# Substitutions in a nanobody against pyrimidine/purine nucleoside phosphorylase

The target was pyrimidine/purine nucleoside phosphorylase from Synergistales.

Target sequence: MSEFINSVDVKVKVNIYCDGKVQSRTLRYPDGKTQTLGVYLPGEFEFHSDGPEKVVMTAGAVEVLFPGDKGWRLVETGGCYDVPANTVFKVRCSEISEYICDFL

Starting nanobody, with both chains numbered sequentially: QLQLVESGGGLVQAGGSLRLSCTASGRTYAMGWFRQGPGKEREFVALINWIRGTTYYADSVKGRFTISRDNAKNTLYLQMNSLKSEDTAVYYCAASTSRNSPRVAFDYWGKGTRVTVSS

Predicted starting complex, target first:
Amino acid sequence: MSEFINSVDVKVKVNIYCDGKVQSRTLRYPDGKTQTLGVYLPGEFEFHSDGPEKVVMTAGAVEVLFPGDKGWRLVETGGCYDVPANTVFKVRCSEISEYICDFL
Amino acid sequence: QLQLVESGGGLVQAGGSLRLSCTASGRTYAMGWFRQGPGKEREFVALINWIRGTTYYADSVKGRFTISRDNAKNTLYLQMNSLKSEDTAVYYCAASTSRNSPRVAFDYWGKGTRVTVSS
């Protein structure tokens, strides 16, 4: 992962979730694709996503739980998880964690 | 601080129906129902996102439960038909106040209302 992302629009208004414990910044690429750079503070969070996502962890670690899973799955820095379209899923972490989320 | 108050829980015979309500103290953009059965983790039941005009249901309740909203009363409903013993749980209302966010995060939670389905 490059230290810098170049030639993107940055949405000025930040996305704030979960009383500030989850935050992200939206980037828009020249081809119209969007991405968020985000932070999870320690906690447990529940999300719904309309479309499919791919999430890469860039710092820390999270556990994720998707419908039908028998247990939480650990995702460390450098790892990733996919979110199917129209999915409610859970994320938890015990340390500040950072991610990049691509909307597919 | 957004507050959510559930009501309408109770004891019902299998095959019966029950309607849950949840009144929100402020503006929301999506709301949903979750439930927690004895000894289980809380699980998703249904959600409605009125900004996008979409509804989603867990497979276990599809066709039996209907989620709806009365905007004038700021109240979320869950109509539960053809109830089964496995529907026994505490039902929680949840809401998102994030508008135009790429995800819906369920930021606010009610205290829950108990539903018991007897055989």
């Amino acid at each position: 992962m490059s230290e810098f992302i170049n030639s993107v629009d940055v949405k000025v208004k930040v996305n704030i979730y979960c009383d500030g414990k989850v935050q992200s910044r939206t980037l828009r690429y020249p081809d119209g694709k969007t991405q968020t750079l985000g932070v999870y503070l320690p906690g447990e969070f529940e999300f719904h996503s309309d479309g499919p996502e791919k999430v890469v962890m860039t710092a820390g670690a999270v556990e994720v739980l998707f419908p039908g899973d028998k247990g939480w799955r650990l995702v460390e820095t450098g790892g990733c998880y996919d979110v199917p379209a129209n999915t409610v899923f859970k994320v938890r972490c015990s340390e500040i964690s950072e991610y990049i989320c691509d909307f597919l | 601080q957004l507050q959510l108050v559930e009501s309408g829980g109770g004891l019902v015979q299998a095959g019966g129906s029950l309607r849950l309500s949840c009144t929100a103290s402020g503006r929301t953009y999506a709301m949903g129902w979750f439930r927690q059965g004895p000894g289980k983790e809380r699980e998703f039941v249904a959600l409605i996102n009125w900004i996008r005009g979409t509804t989603y249901y867990a497979d276990s309740v599809k066709g039996r439960f209907t989620i709806s909203r009365d905007n004038a009363k700021n109240t979320l409903y869950l109509q539960m038909n053809s109830l089964k013993s496995e529907d026994t749980a505490v039902y929680y209302c949840a809401a998102s106040t994030s508008r135009n966010s790429p995800r819906v995060a369920f930021d606010y939670w009610g205290k829950g209302t108990r539903v018991t389905v007897s055989s």

All structures and outcomes here were predicted by computation, and none was measured in an assay.

## Trial 1: R99E/D107F

Binder R99 had no stable target contact, while D107 lay against target C18 and hydrogen-bonded to its backbone. Per the model, binding moved upward from the start, and both substitutions were kept. E99 found no steady partner, but F107 spread across target C18, D19 and K21. The ring's broader surface was a plausible source of the gain.

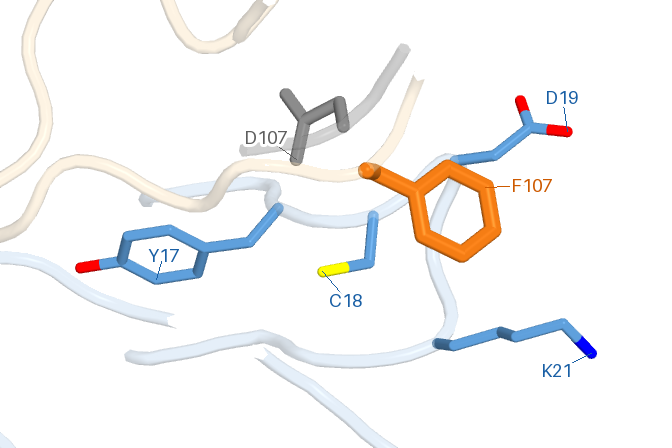
D107F beside target Y17, C18, D19 and K21, with the old side chain gray, the new one orange and target residues blue. Dashes in these pictures mark polar contacts in a single prediction; the description keeps to bonds found in a majority of the models.

## Trial 2: L47S/V104T

Binder L47 rested against target H48, and V104 shared a backbone hydrogen bond with the same residue. The predicted verdict was reduced binding, and the pair was dropped. T104 preserved the backbone bond, whereas S47 no longer reached the histidine. Lost packing may have been responsible, although a cost from the more polar threonine could not be excluded.

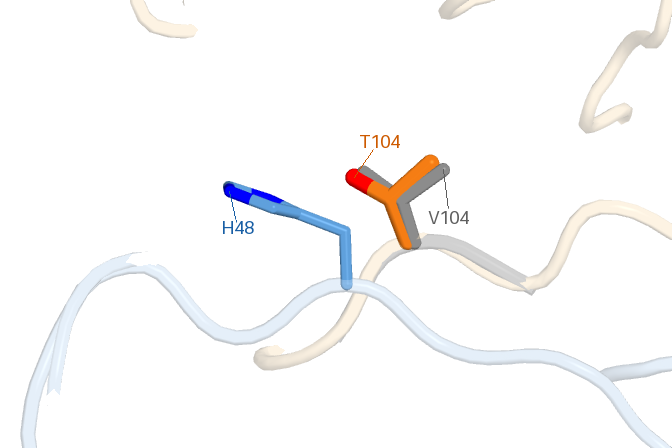
V104T beside target H48.

## Trial 3: S98D/S101Y

Binder S98 hydrogen-bonded to the backbone of target I16, and S101 lay against target Y17. With these substitutions, the nanobody was predicted to bind worse, so neither was retained. D98 touched target Y17 but lacked the hydrogen bond, and Y101 only grazed target Y17 and D50. Contacts of binder N100 and P102 also shifted, suggesting that the larger side chains rearranged the loop.

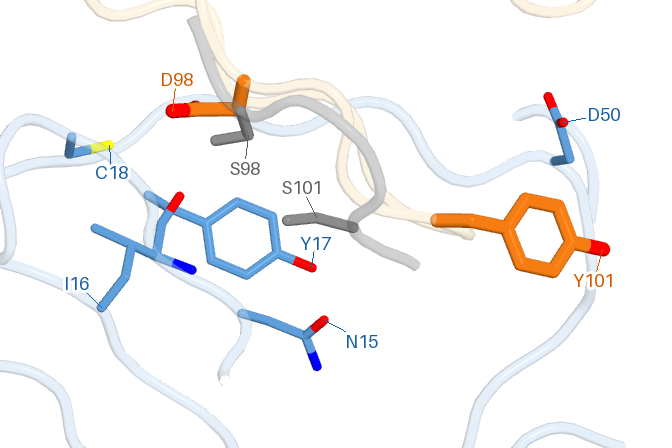
S98D/S101Y near target N15, I16, Y17, C18 and D50.

## Trial 4: S101M/P102W

Binder S101 contacted target Y17, and P102 sat against target N15 and F103. The change was expected to weaken the complex and was discarded. M101 had no stable partner, while W102 kept the contact with target F103 and formed a backbone hydrogen bond with target D50. Binder E99 and N100 also gained contacts, which apparently did not offset the replacement of two compact residues by bulky ones.

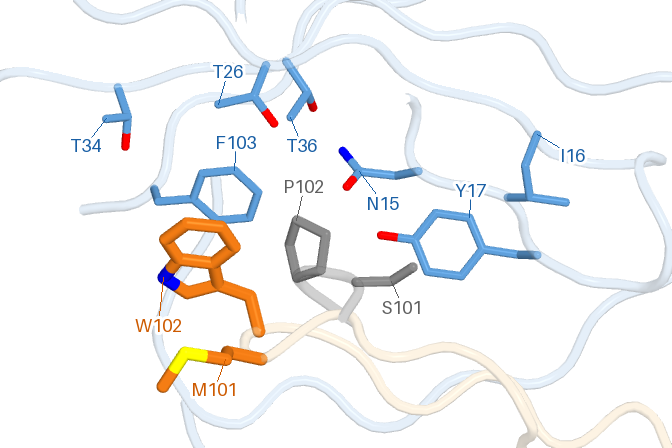
S101M/P102W near target N15, Y17, T26 and F103.

## Trial 5: P102I/R103N

Binder P102 touched target N15 and F103. Binder R103 lay against target F47, E53 and F89, with a salt bridge to E53 and a hydrogen bond to Y40. Modelled binding moved neither clearly up nor down, and the best design so far stood. I102 still met target F103, and N103 hydrogen-bonded to target S49 and E53. The arginine's salt bridge thus appeared replaceable by neutral polar contacts.

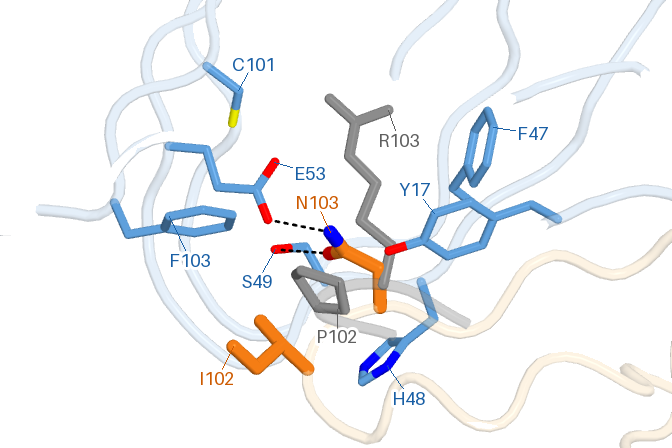
P102I/R103N near target F47, S49, E53 and F103.

## Trial 6: S98V/F107I

Binder S98 bonded to the backbone of target I16, and F107 covered target C18, D19 and K21. The computed verdict was greatly reduced binding, and the pair was rejected. The variant could not be placed reliably, leaving its contacts unknown. Swapping a small hydroxyl and a flat ring for β-branched side chains may have disturbed the loop's fit.

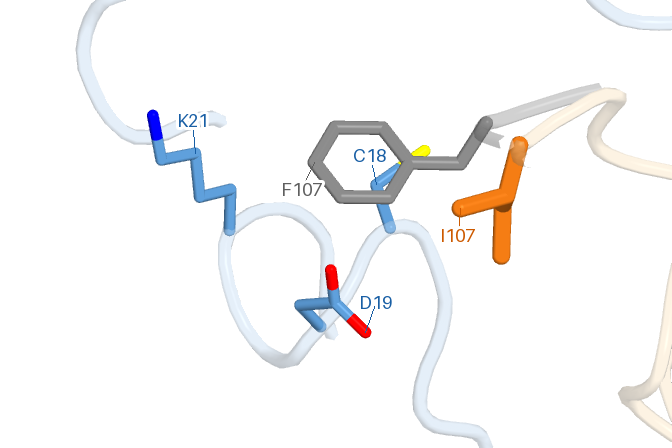
F107I with target C18, D19 and K21.

## Trial 7: S101Y/A105L/F106Y

Binder S101 touched target Y17, A105 nestled against target Y17 and F47, and F106 paired its backbone with that of target E46. With all three replaced, the nanobody was predicted to bind far worse, and the set was abandoned. No dependable binding geometry emerged. Leucine may have crowded the space that alanine occupied, but its effect could not be separated from those of the tyrosines.

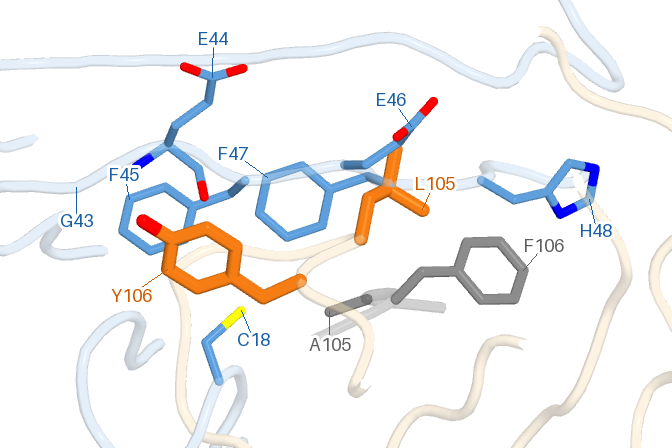
A105L/F106Y laid onto the earlier design's pose, near target C18, E46, F47 and H48.

## Trial 8: L47S/Y56L/R103M

Binder L47 and Y56 both touched target H48, with Y56 also meeting N86, and binder R103 engaged target Y40, F47, E53 and F89. The substitutions were expected to weaken the complex sharply and were not kept. S47 hydrogen-bonded to target H48 and L56 retained the tyrosine's partners, but M103 touched only target F47. Thinner packing around the histidine and the loss of the arginine's polar contacts could both have contributed.

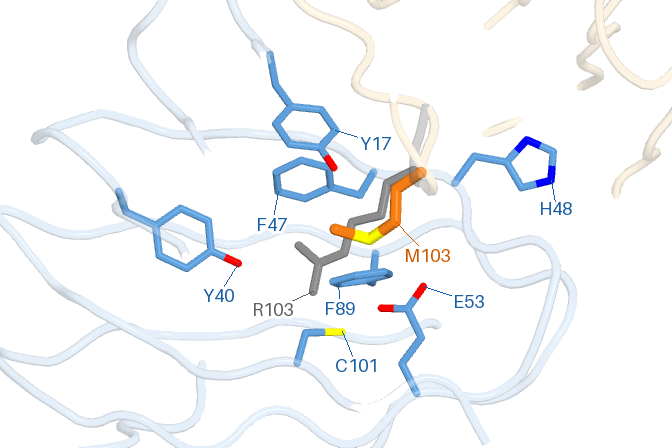
R103M near target Y40, F47, E53 and F89.

## Trial 9: I51L/N100D/P102R

Binder I51 had no regular partner, N100 only brushed target K11 and N15, and P102 lay against target N15 and F103. Per the model, binding rose, and this became the best design so far. L51 remained without a partner, D100 packed against and hydrogen-bonded to target Y17, and R102 met target F103 while pairing its backbone with target D50. Binder E99 gained a salt bridge to target K13, and S98 replaced S101 against target Y17. Firmer anchoring of the loop was plausible, but similar contacts had appeared in trial 4, so they were not a full explanation.

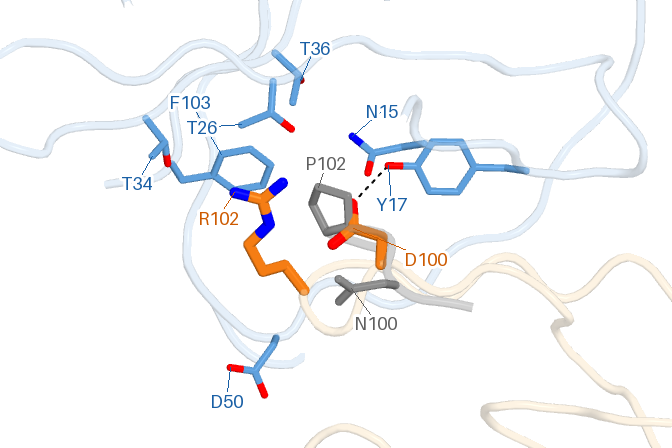
N100D/P102R near target N15, Y17, D50 and F103.

## Trial 10: A30G/G53D

Neither binder A30 nor G53 contacted the target consistently. The predicted verdict was improved binding, and both substitutions were carried forward. The new residues also lacked steady contacts. Elsewhere, binder F106 settled against target E46 and F47, while R103 let go of target Y40 and F47. The effect may have been indirect, and the contacts did not explain it.

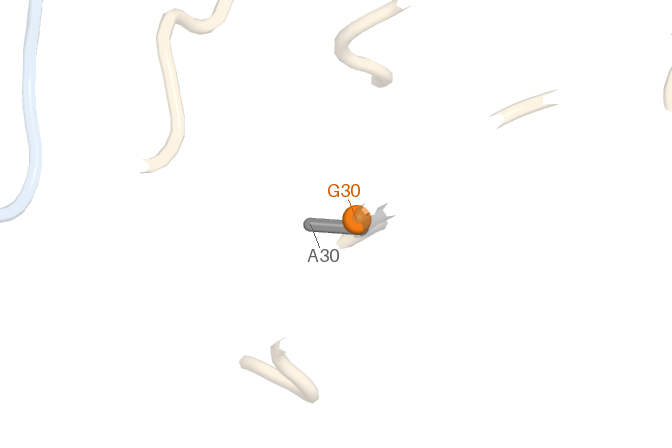
A30G, with no target residue near enough to be drawn.

## Trial 11: S98A/E99D

Binder S98 bonded to the backbone of target I16 and touched Y17, while binder E99 formed a salt bridge with target K13. With both changed, the nanobody was predicted to bind about equally well, and the pair was not adopted. A98 still touched target Y17, and D99 kept the salt bridge. Small size seemed to matter more at position 98 than the hydroxyl did.

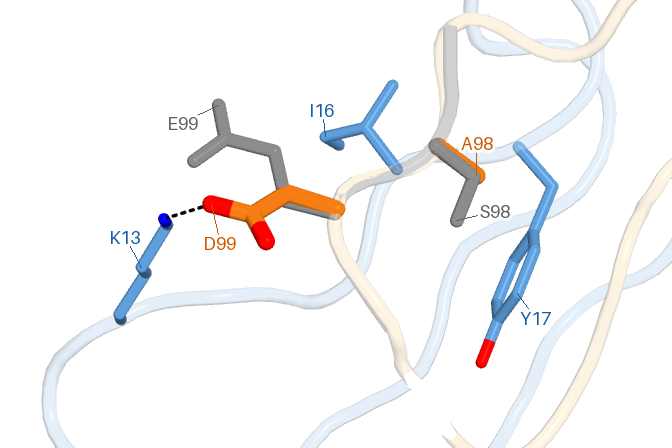
S98A/E99D beside target K13, I16 and Y17.

## Trial 12: R103Y/F106H/F107Y

Binder R103 formed a salt bridge with target E53, F106 engaged target E46 and F47, and F107 covered target C18, D19 and K21. The set was expected to weaken the complex severely and was discarded. No reliable arrangement was obtained. A rigid ring at 103 or more polar rings at 106 and 107 might have fitted poorly.

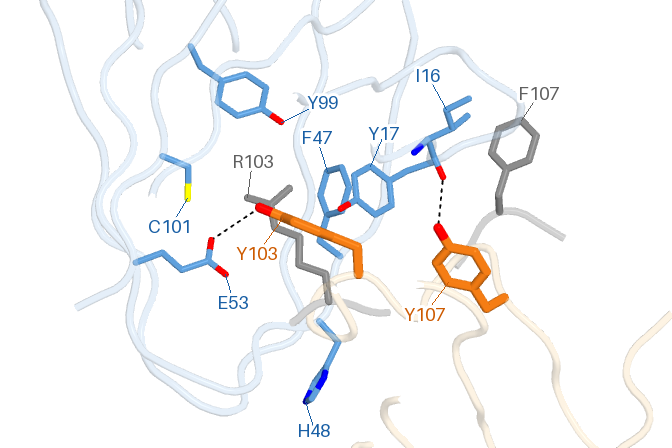
R103Y/F107Y with target Y17, F47, H48 and E53.

## Trial 13: Y56H/S98R

Binder Y56 lay against target H48 and N86 and bonded to the latter's backbone, while binder S98 engaged target I16 and Y17. Modelled binding fell steeply, and the best design so far was unchanged. H56 kept similar contacts, but R98 barely reached its partners, and binder R102 lost a hydrogen bond to target T26. Arginine may have been too large for position 98, though the more polar ring at 56 could have shared the blame.

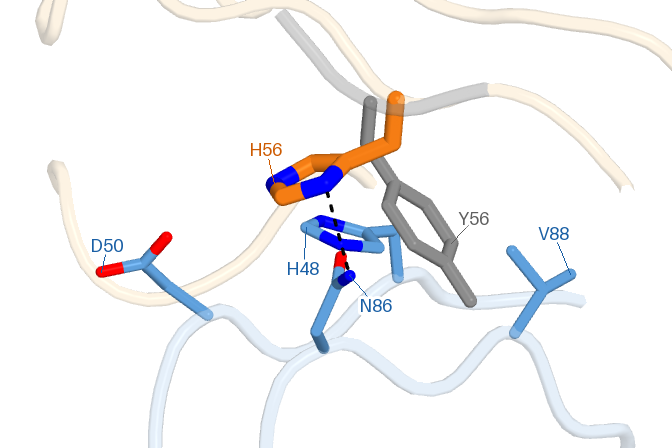
Y56H near target H48, D50, N86 and V88.

## Trial 14: W50F/Y56F/R103L

Binder W50 had no stable contact, Y56 engaged target H48 and N86, and R103 paired with target E53. The computed verdict was improved binding, and all three substitutions were kept. F50 had no steady partner, F56 gave up a hydrogen bond but added packing against target V88, and L103 lay against target Y17. Nonpolar packing seemed to suit these sites at least as well as the polar bonds it replaced, although no substitution was tested alone.

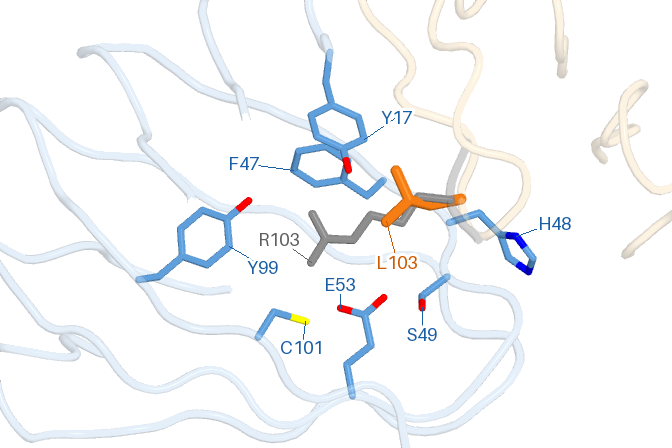
R103L near target Y17, F47, S49 and E53.

## Trial 15: E99D/V104I/F107D

Binder E99 now only grazed target K13, V104 paired with the backbone of target H48, and F107 covered target C18, D19 and K21. With these changes, the nanobody was predicted to bind worse, and they were dropped. D99 formed a salt bridge with target K13, and I104 kept the backbone bond. D107 reached only target C18, and binder F56 lost target H48. Removal of the ring at 107 was a likely cost, consistent with trial 1.

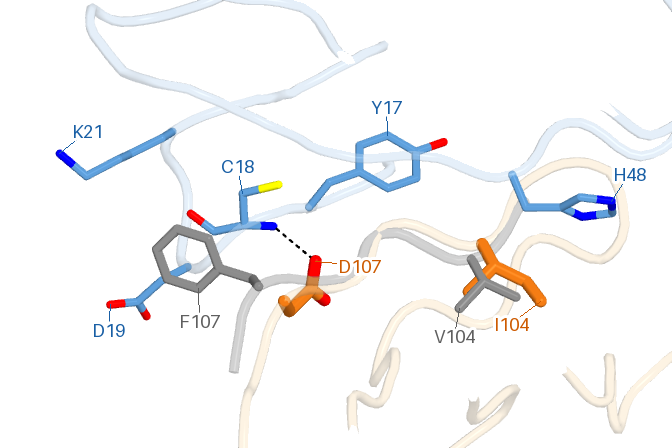
V104I/F107D near target C18, D19, K21 and H48.

## Trial 16: L103Y/F106H

Binder L103 touched target Y17, while F106 lay against target E46 and F47 and shared a backbone bond with E46. The pair was expected to weaken the complex greatly and was rejected. As in trial 12, which introduced the same two residues, the nanobody could not be positioned with confidence. The combination appeared poorly tolerated, but which member mattered remained unresolved.

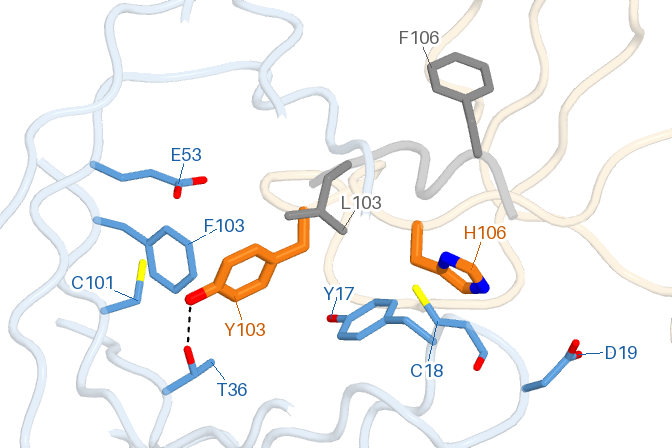
L103Y/F106H with target Y17, C18, E53 and F103.

## Trial 17: L47Q/E99G/F106Y

Binder L47 rested on target H48, E99 brushed target K13, and F106 engaged target E46 and F47. Per the model, binding dropped far below that of the best design so far, and the set was discarded. Q47 still touched target H48 and added a hydrogen bond, G99 skimmed target I16, and Y106 held target E46 but lost F47. Added polarity at two packing sites, or a looser loop from glycine, may have been responsible.

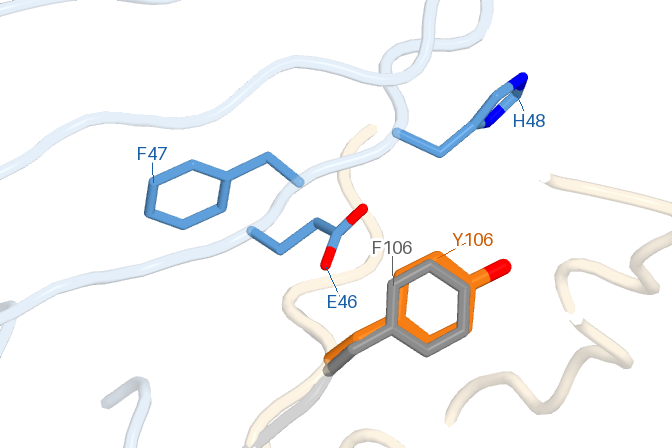
F106Y beside target E46, F47 and H48.

## Trial 18: S98A/E99D/V104I

Binder S98 touched target Y17, E99 grazed target K13, and V104 bonded to the backbone of target H48. The predicted verdict was essentially unchanged binding, and the substitutions were not adopted. A98 and I104 preserved their contacts, D99 gained a salt bridge to target K13, and binder F56 lost target H48. Because E99D/V104I was tolerated here, F107D became the likelier cause of the decline in trial 15.

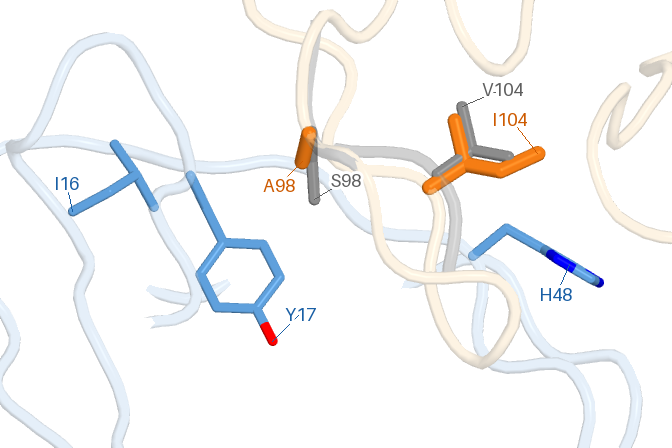
S98A/V104I beside target I16, Y17 and H48.

## The final design

The best design overall came from trial 14 and carried A30G/W50F/I51L/G53D/Y56F/R99E/N100D/P102R/R103L/D107F. It was predicted to bind far better than the starting nanobody, with a confidently modelled interface.

Final sequence: QLQLVESGGGLVQAGGSLRLSCTASGRTYGMGWFRQGPGKEREFVALINFLRDTTFYADSVKGRFTISRDNAKNTLYLQMNSLKSEDTAVYYCAASTSEDSRLVAFFYWGKGTRVTVSS

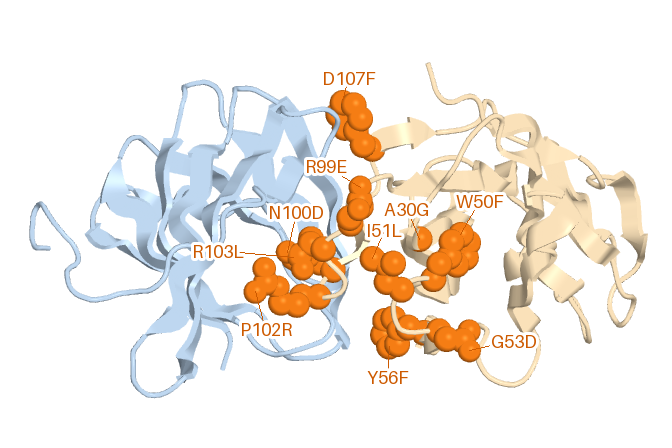
The final complex, with the target pale blue, the binder pale orange and side chains that differ from the start as orange spheres.

## What the predictions favored

The predictions favored a binder loop whose backbone at 102, 104 and 106 hydrogen-bonded to target D50, H48 and E46, along a strand and the adjoining loop residue. Binder S98, D100, L103 and A105 gathered around target Y17, with D100 supplying a hydrogen bond. Phenylalanine was favored at 106, against target E46 and F47, and at 107, across target C18, D19 and K21.

Outside that loop, hydrophobic binder residues F34, F44, L47 and F56 covered target E46, H48, N86 and V88. Binder R42 and R52 formed salt bridges with target E46 and D50, although neither was tested by substitution.

Within the combinations tried, the binder tolerated serine or alanine at 98, either acidic residue at 99, proline, isoleucine or arginine at 102, arginine, asparagine or leucine at 103, and valine or isoleucine at 104. The predictions disfavored variants with larger residues at 98, 101 or 105, polar residues at 47, leucine or histidine at 56, tyrosine at 103, or replacements for phenylalanine at 106 or 107. Since substitutions always came in groups, these preferences remained inferences.